# Side-chain changes in a nanobody against a UPF0033 domain-containing protein

The target was a UPF0033 domain-containing protein from Cycloclasticus.

Target sequence, possibly one domain of the protein: MKYDITLDAKGLNCPLPLLRLKQQLQKSSPGDIIKMLATDPASHLDVGVFIDKSNHQMLRHERDDDIQCFYIKVAD

Starting nanobody, numbered sequentially along the chain: EVQLVESGGGLVQPGRSLTLSCAASGFTVSEHKMGWYRQAPGKQRELVAAILGGRTAYADSVKGRFTISRDNAKNSIYLQMNSLRPEDTALYYCAALLFDIVQMYWGQGTQVTVSS

A model of the two together, with the target as the first chain:
Amino acid sequence: MKYDITLDAKGLNCPLPLLRLKQQLQKSSPGDIIKMLATDPASHLDVGVFIDKSNHQMLRHERDDDIQCFYIKVAD
Amino acid sequence: EVQLVESGGGLVQPGRSLTLSCAASGFTVSEHKMGWYRQAPGKQRELVAAILGGRTAYADSVKGRFTISRDNAKNSIYLQMNSLRPEDTALYYCAALLFDIVQMYWGQGTQVTVSS
Repeated sequence: MKYDITLDAKGLNCPLPLLRLKQQLQKSSPGDIIKMLATDPASHLDVGVFIDKSNHQMLRHERDDDIQCFYIKVAD
Repeated sequence: EVQLVESGGGLVQPGRSLTLSCAASGFTVSEHKMGWYRQAPGKQRELVAAILGGRTAYADSVKGRFTISRDNAKNSIYLQMNSLRPEDTALYYCAALLFDIVQMYWGQGTQVTVSS
């Protein structure tokens, strides 16, 4: 899937992946697609709820073994 | 003020079961991500189980043996630990993530020792 920014949060534990995502969203432009990588087993709970409460859009969520990948479109 | 108080730890033989409890005050457990973490001597703290709404997540090493649950009336979470192994020996922490401020809160921990 096409994307503009890689956010590597592998090896980080809660709440650091979420904090990194919030920071990246604040400095990203509307329409940017962030590819976020995480290994915390609960990452889909944190990222999912955060994006659901935001104007941003979860385009895709994939899991390959212990690595979760989220594609997030930055809101206008 | 946020507080988390764990209980239920102890010394048990391999193959046995324990239930850990965590009583929360200062916030409503059903509205936030709650979890159990553990730390063995010389190792980093690791996630054991988490619950948020109707969803759960487990570390692979405990999947099928441990169950996290929530009792909203008692504002508490639990960890049912079955088929305990010596490698489950650790200090177990209750934790909460308050999403609004992205802040983790931790209890003091309860020791679980699995040994013959």

All structures were computed, and every verdict on binding came from a prediction about the interface rather than a measurement.

1. Changing L to I at position 52, in the binder's CDR2, left predicted binding about the same. L52 had rested against target L45 and V49, whereas I52 reached only V49. Binder A57 picked up the contact with L45 and binder R55 paired with target D52, which may have compensated. The starting design remained the baseline.

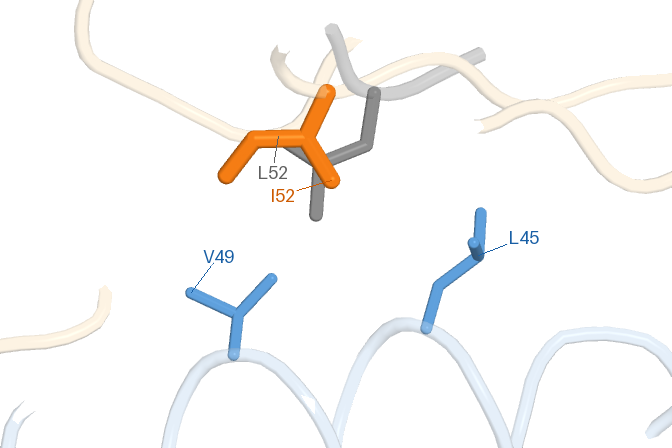
L to I at position 52, with the old side chain gray, the new one orange, and target L45 and V49 blue. In every panel, a dashed line is a polar contact in that particular model; the text goes by what most predictions agree on, which may be fewer bonds.

2. V to I at position 102, in CDR3, was predicted to strengthen binding. Isoleucine kept valine's contacts with target L18, L19 and K22 and also reached F50. Its extra carbon probably filled this largely hydrophobic patch more completely. This design became the baseline.

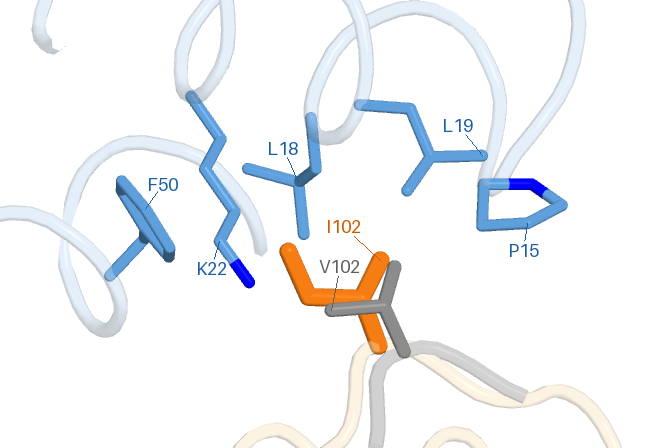
V to I at position 102, with target P15, L18, L19, K22 and F50.

3. Together, K to R at position 33 in CDR1 and A to R at position 50 in CDR2 weakened predicted binding. R33 kept the salt bridge to target D46 but lost lysine's packing against L45 and D46. R50 pressed on target A42 and L45, which alanine had only grazed, and binder A57 lost A42. Either arginine may have been too bulky, and neither was kept.

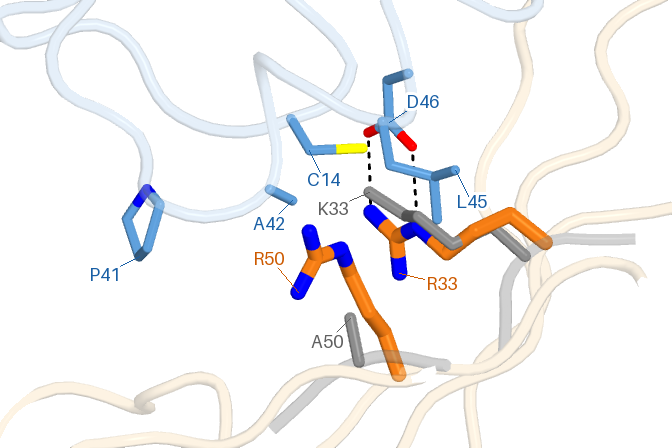
K to R at position 33 and A to R at position 50, with target A42, L45 and D46.

4. With M to Y at position 104, in CDR3, binding was predicted to weaken greatly. Methionine had lain against target C14 and P15. The tyrosine design could not be placed reliably on the target, so a poor fit of the rigid ring is only a guess. M104 stayed.

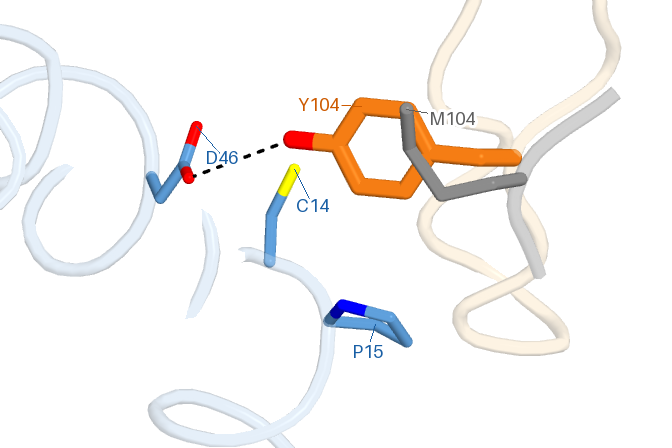
M to Y at position 104, with target C14, P15 and D46.

5. L to I at position 52, now on the baseline carrying I102, made little difference to predicted binding. Both isomers touched target L45 and V49, suggesting that either shape suited this surface. Binder I102 lost target F50 without evident cost, and the baseline stood.

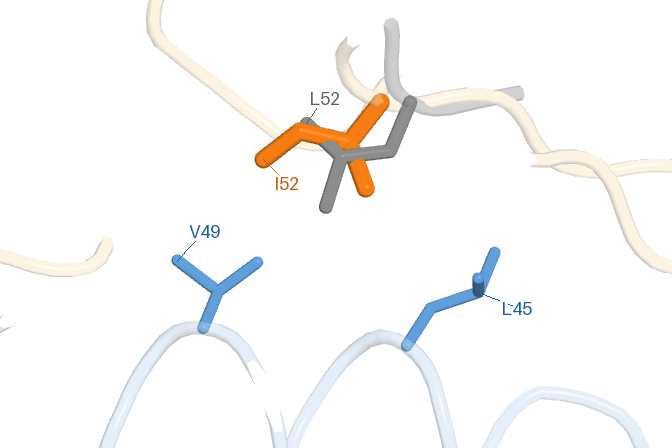
L to I at position 52, beside target L45 and V49.

6. Combining G to R at position 53 in CDR2 with F to I at position 99 in CDR3 was predicted to strengthen binding. Glycine had made no lasting contact, while arginine touched target V49 and formed a salt bridge with target D52, despite the nearby positive charge of target K53. F99 had contacted target L18, D46, V49 and K53; the smaller I99 settled on V49 and F50. Binder D100 also paired with target K53. The credit could not be divided here, and both changes entered the baseline.

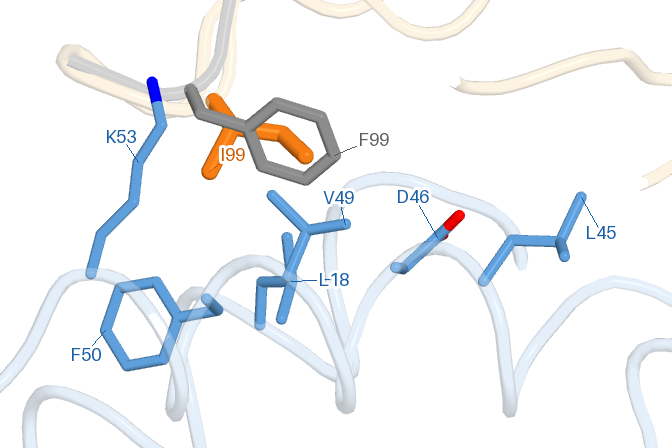
F to I at position 99, with target L18, D46, V49, F50 and K53.

7. Predicted binding strengthened with L to F at position 98, in CDR3. Neither residue touched the target consistently, so direct contacts did not explain the gain. Binder I99 newly reached target L18 and binder I102 reached target P15, hinting that the ring adjusted the loop's shape. F98 was carried forward.

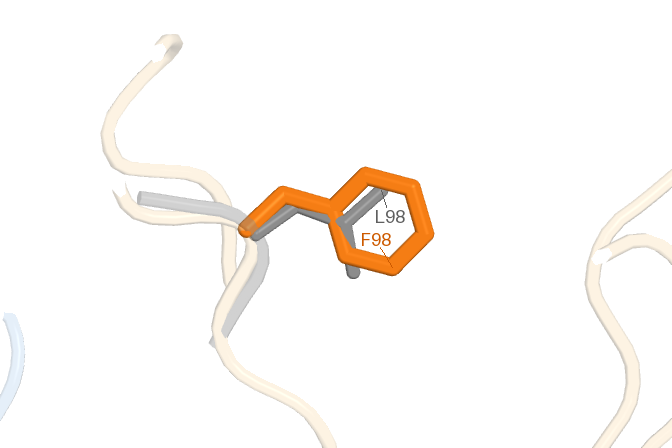
L to F at position 98, with no target residue near enough to draw.

8. I to W at position 99 was predicted to weaken binding sharply. Tryptophan kept target L18 and V49 but exchanged F50 for the charged D46 and K53. Binder K33 lost its packing against target D46, and binder R53 lost target V49 and D52. The large ring probably fitted poorly and displaced its neighbours, and I99 was retained.

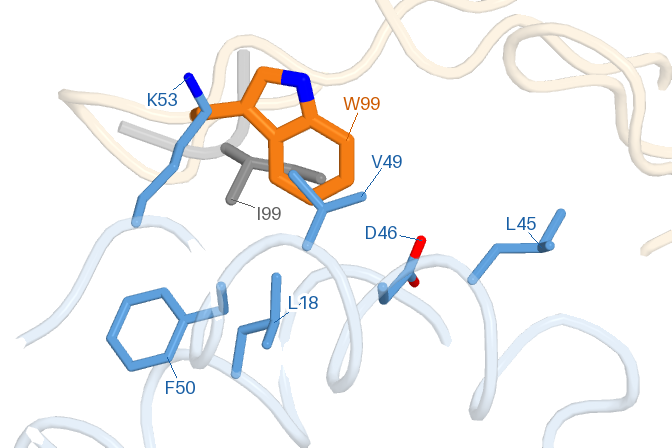
I to W at position 99, with target L18, D46, V49, F50 and K53.

9. A design with L to V at position 97 and M to L at position 104, both in CDR3, had much weaker predicted binding. V97 still touched target C14, but L104 held only P15, where methionine had reached both. Binder R53 also lost target V49 and D52. The shorter side chains may have covered the target loop less well, though their effects were not separated. Both were dropped.

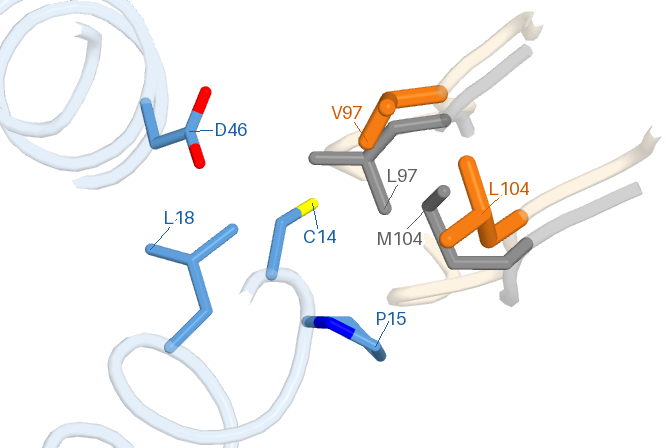
L to V at position 97 and M to L at position 104, with target C14 and P15.

10. On the current baseline, L to I at position 52 left predicted binding essentially level. Contacts with target L45 and V49 persisted and nothing shifted elsewhere, as might be expected of two similarly sized hydrophobic residues. L52 stayed.

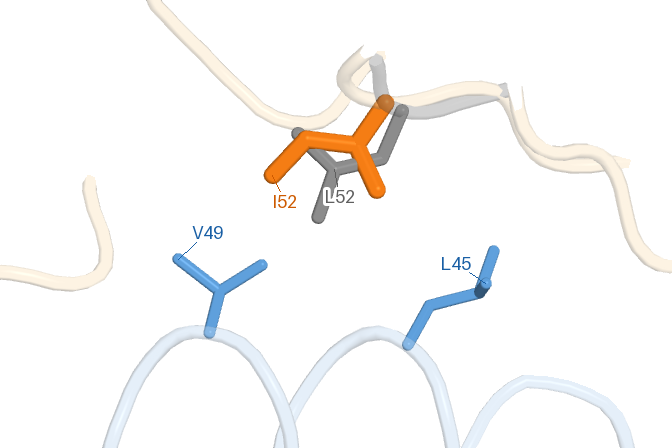
L to I at position 52, shown with target L45 and V49.

11. R to W at position 55, in CDR2, had no clear effect on predicted binding. Each side chain leaned on target L45 despite their different chemistry, suggesting a tolerant position with no need for a positive charge. The baseline was unchanged.

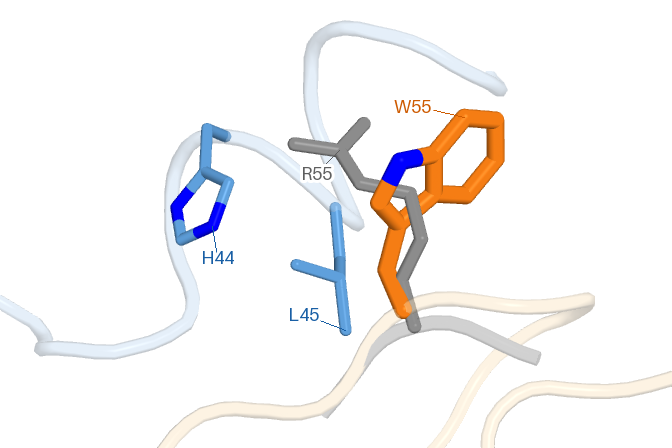
R to W at position 55, with target H44 and L45.

12. Reverting I to V at position 102 was predicted to weaken binding. Valine held target L18 and L19 but no longer reached P15 or K22. As in design 2, the longer side chain appeared to fill the patch better, and I102 was kept.

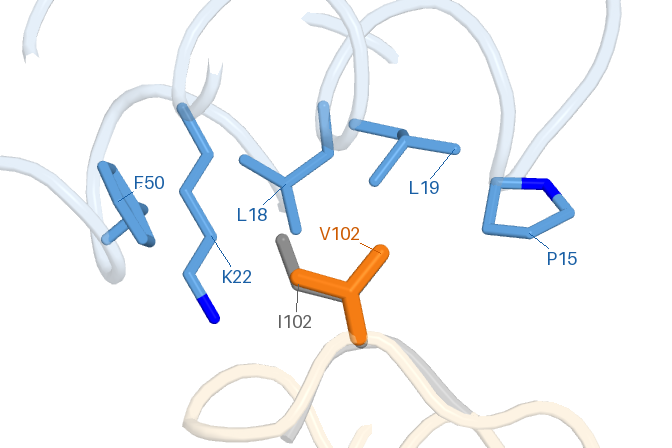
I to V at position 102, with target P15, L18, L19, K22 and F50.

13. Pairing A to V at position 57 in CDR2 with I to Y at position 99 greatly weakened predicted binding. Position 57 traded target A42 for P41 and L45. Y99 formed a hydrogen bond to target D46 but, like tryptophan, lost F50, while binder R53 again lost target V49 and D52. That resemblance suggested trouble with the ring, although V57 may have contributed. Neither change was adopted.

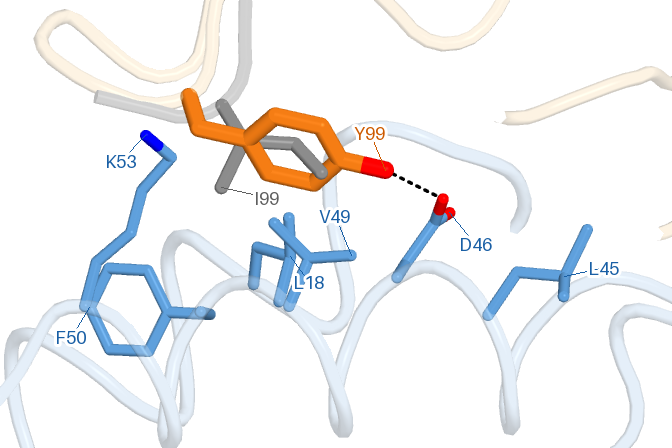
I to Y at position 99, with target L18, D46, V49, F50 and K53.

14. After R to M at position 53, predicted binding was about the same. Methionine only brushed target V49 and gave up both the salt bridge to target D52 and the repulsion from target K53. Those electrostatic effects may have roughly cancelled, so losing this bridge probably did not by itself explain the earlier setbacks. R53 remained.

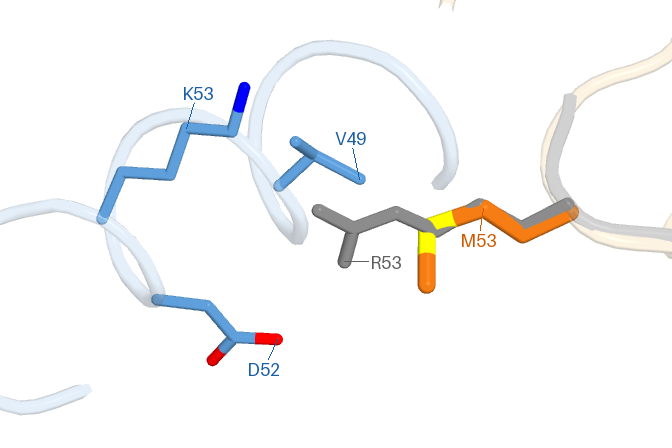
R to M at position 53, with target V49, D52 and K53.

15. L to E at position 52 together with R to W at position 55 was predicted to weaken binding severely. E52 still lay against target L45 and V49, but placed a negative charge on that hydrophobic surface and close to target D46. W55 kept target L45 and had been neutral alone, making glutamate the likely cause. The baseline held.

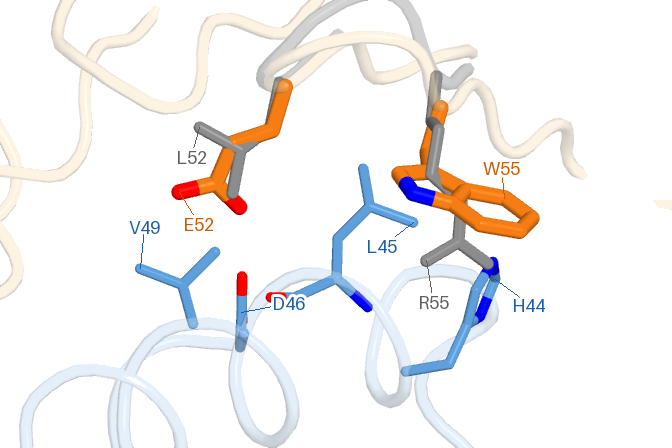
L to E at position 52 and R to W at position 55, with target H44, L45, D46 and V49.

16. Changing K to T at position 33 and I to V at position 102 produced a large fall in predicted binding. Threonine replaced the salt bridge to target D46 with a hydrogen bond, and valine again lost target P15 and K22. The fall exceeded that for valine alone, suggesting that the missing charge added to the cost. Both changes were discarded.

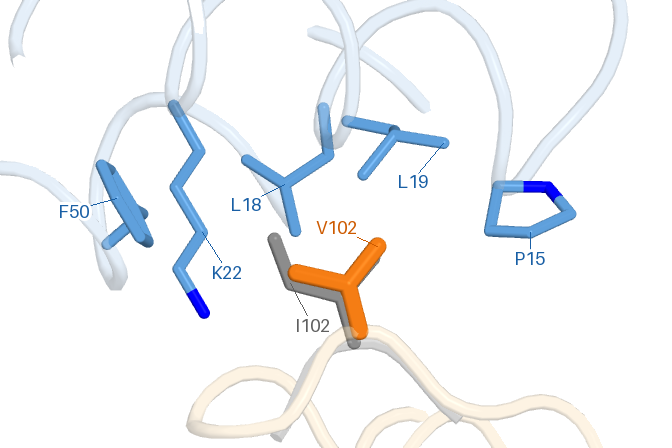
I to V at position 102, among target P15, L18, L19, K22 and F50.

17. With L to I at position 97 and M to S at position 104, binding was predicted to weaken. I97 added target P15 to its contact with C14, while the small, polar S104 lost C14. Binder framework residues Y37 and R45 gained hydrogen bonds to target D40 and N13, respectively, but binder L52 and R53 lost target V49. The new bonds apparently did not repay the lost packing, and the design was set aside.

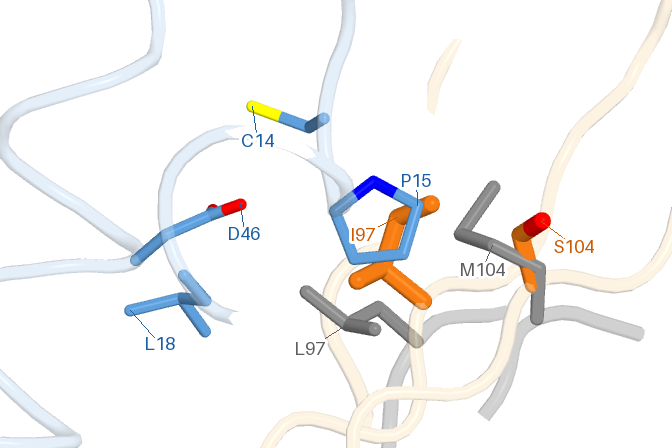
L to I at position 97 and M to S at position 104, with target C14 and P15.

18. K to N at position 33 weakened predicted binding. Asparagine offered target D46 a hydrogen bond, where lysine had supplied both packing and a salt bridge. A short, neutral partner seemed less suited to this aspartate, and K33 stayed.

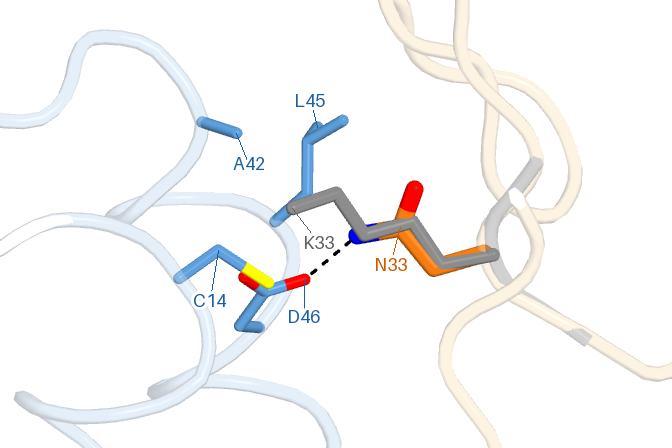
K to N at position 33, with target C14, A42, L45 and D46.

19. R to P at position 55 scarcely moved predicted binding. Proline only skimmed target L45, against which arginine had rested, so that contact probably contributed little. The baseline was retained.

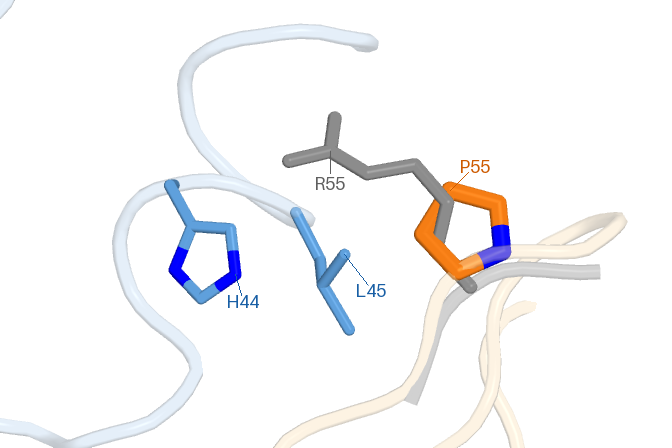
R to P at position 55, with target H44 and L45.

The best overall was design 7, which had a confidently modelled interface and was predicted to bind far more strongly than the start. It carried G to R at position 53, L to F at position 98, F to I at position 99 and V to I at position 102.

Its sequence: EVQLVESGGGLVQPGRSLTLSCAASGFTVSEHKMGWYRQAPGKQRELVAAILRGRTAYADSVKGRFTISRDNAKNSIYLQMNSLRPEDTALYYCAALFIDIIQMYWGQGTQVTVSS

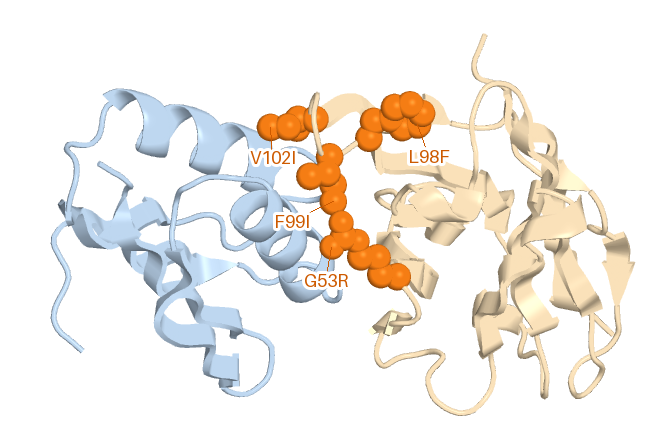
The whole final complex, with the target pale blue, the binder pale orange, and side chains that differ from the start as orange spheres.

For this target, the predictions favored closely fitted aliphatic side chains alongside a salt bridge from binder K33 to target D46. In CDR3, they favored I99 against target L18, V49 and F50, I102 against target P15, L18, L19 and K22, and L97 and M104 over the target loop containing C14 and P15. Binder F98 seemed to help indirectly. In CDR2, position 52 accepted leucine or isoleucine against target L45 and V49, while positions 53 and 55 tolerated losing their charge.

The predictions disfavored large aromatic rings at binder positions 99 and 104, a shorter side chain at 102, a short neutral residue at 33 and, by inference, a negative charge at 52. Designs that shortened M104 or enlarged A50 or A57 also fared worse, although each carried a second change that could share the blame.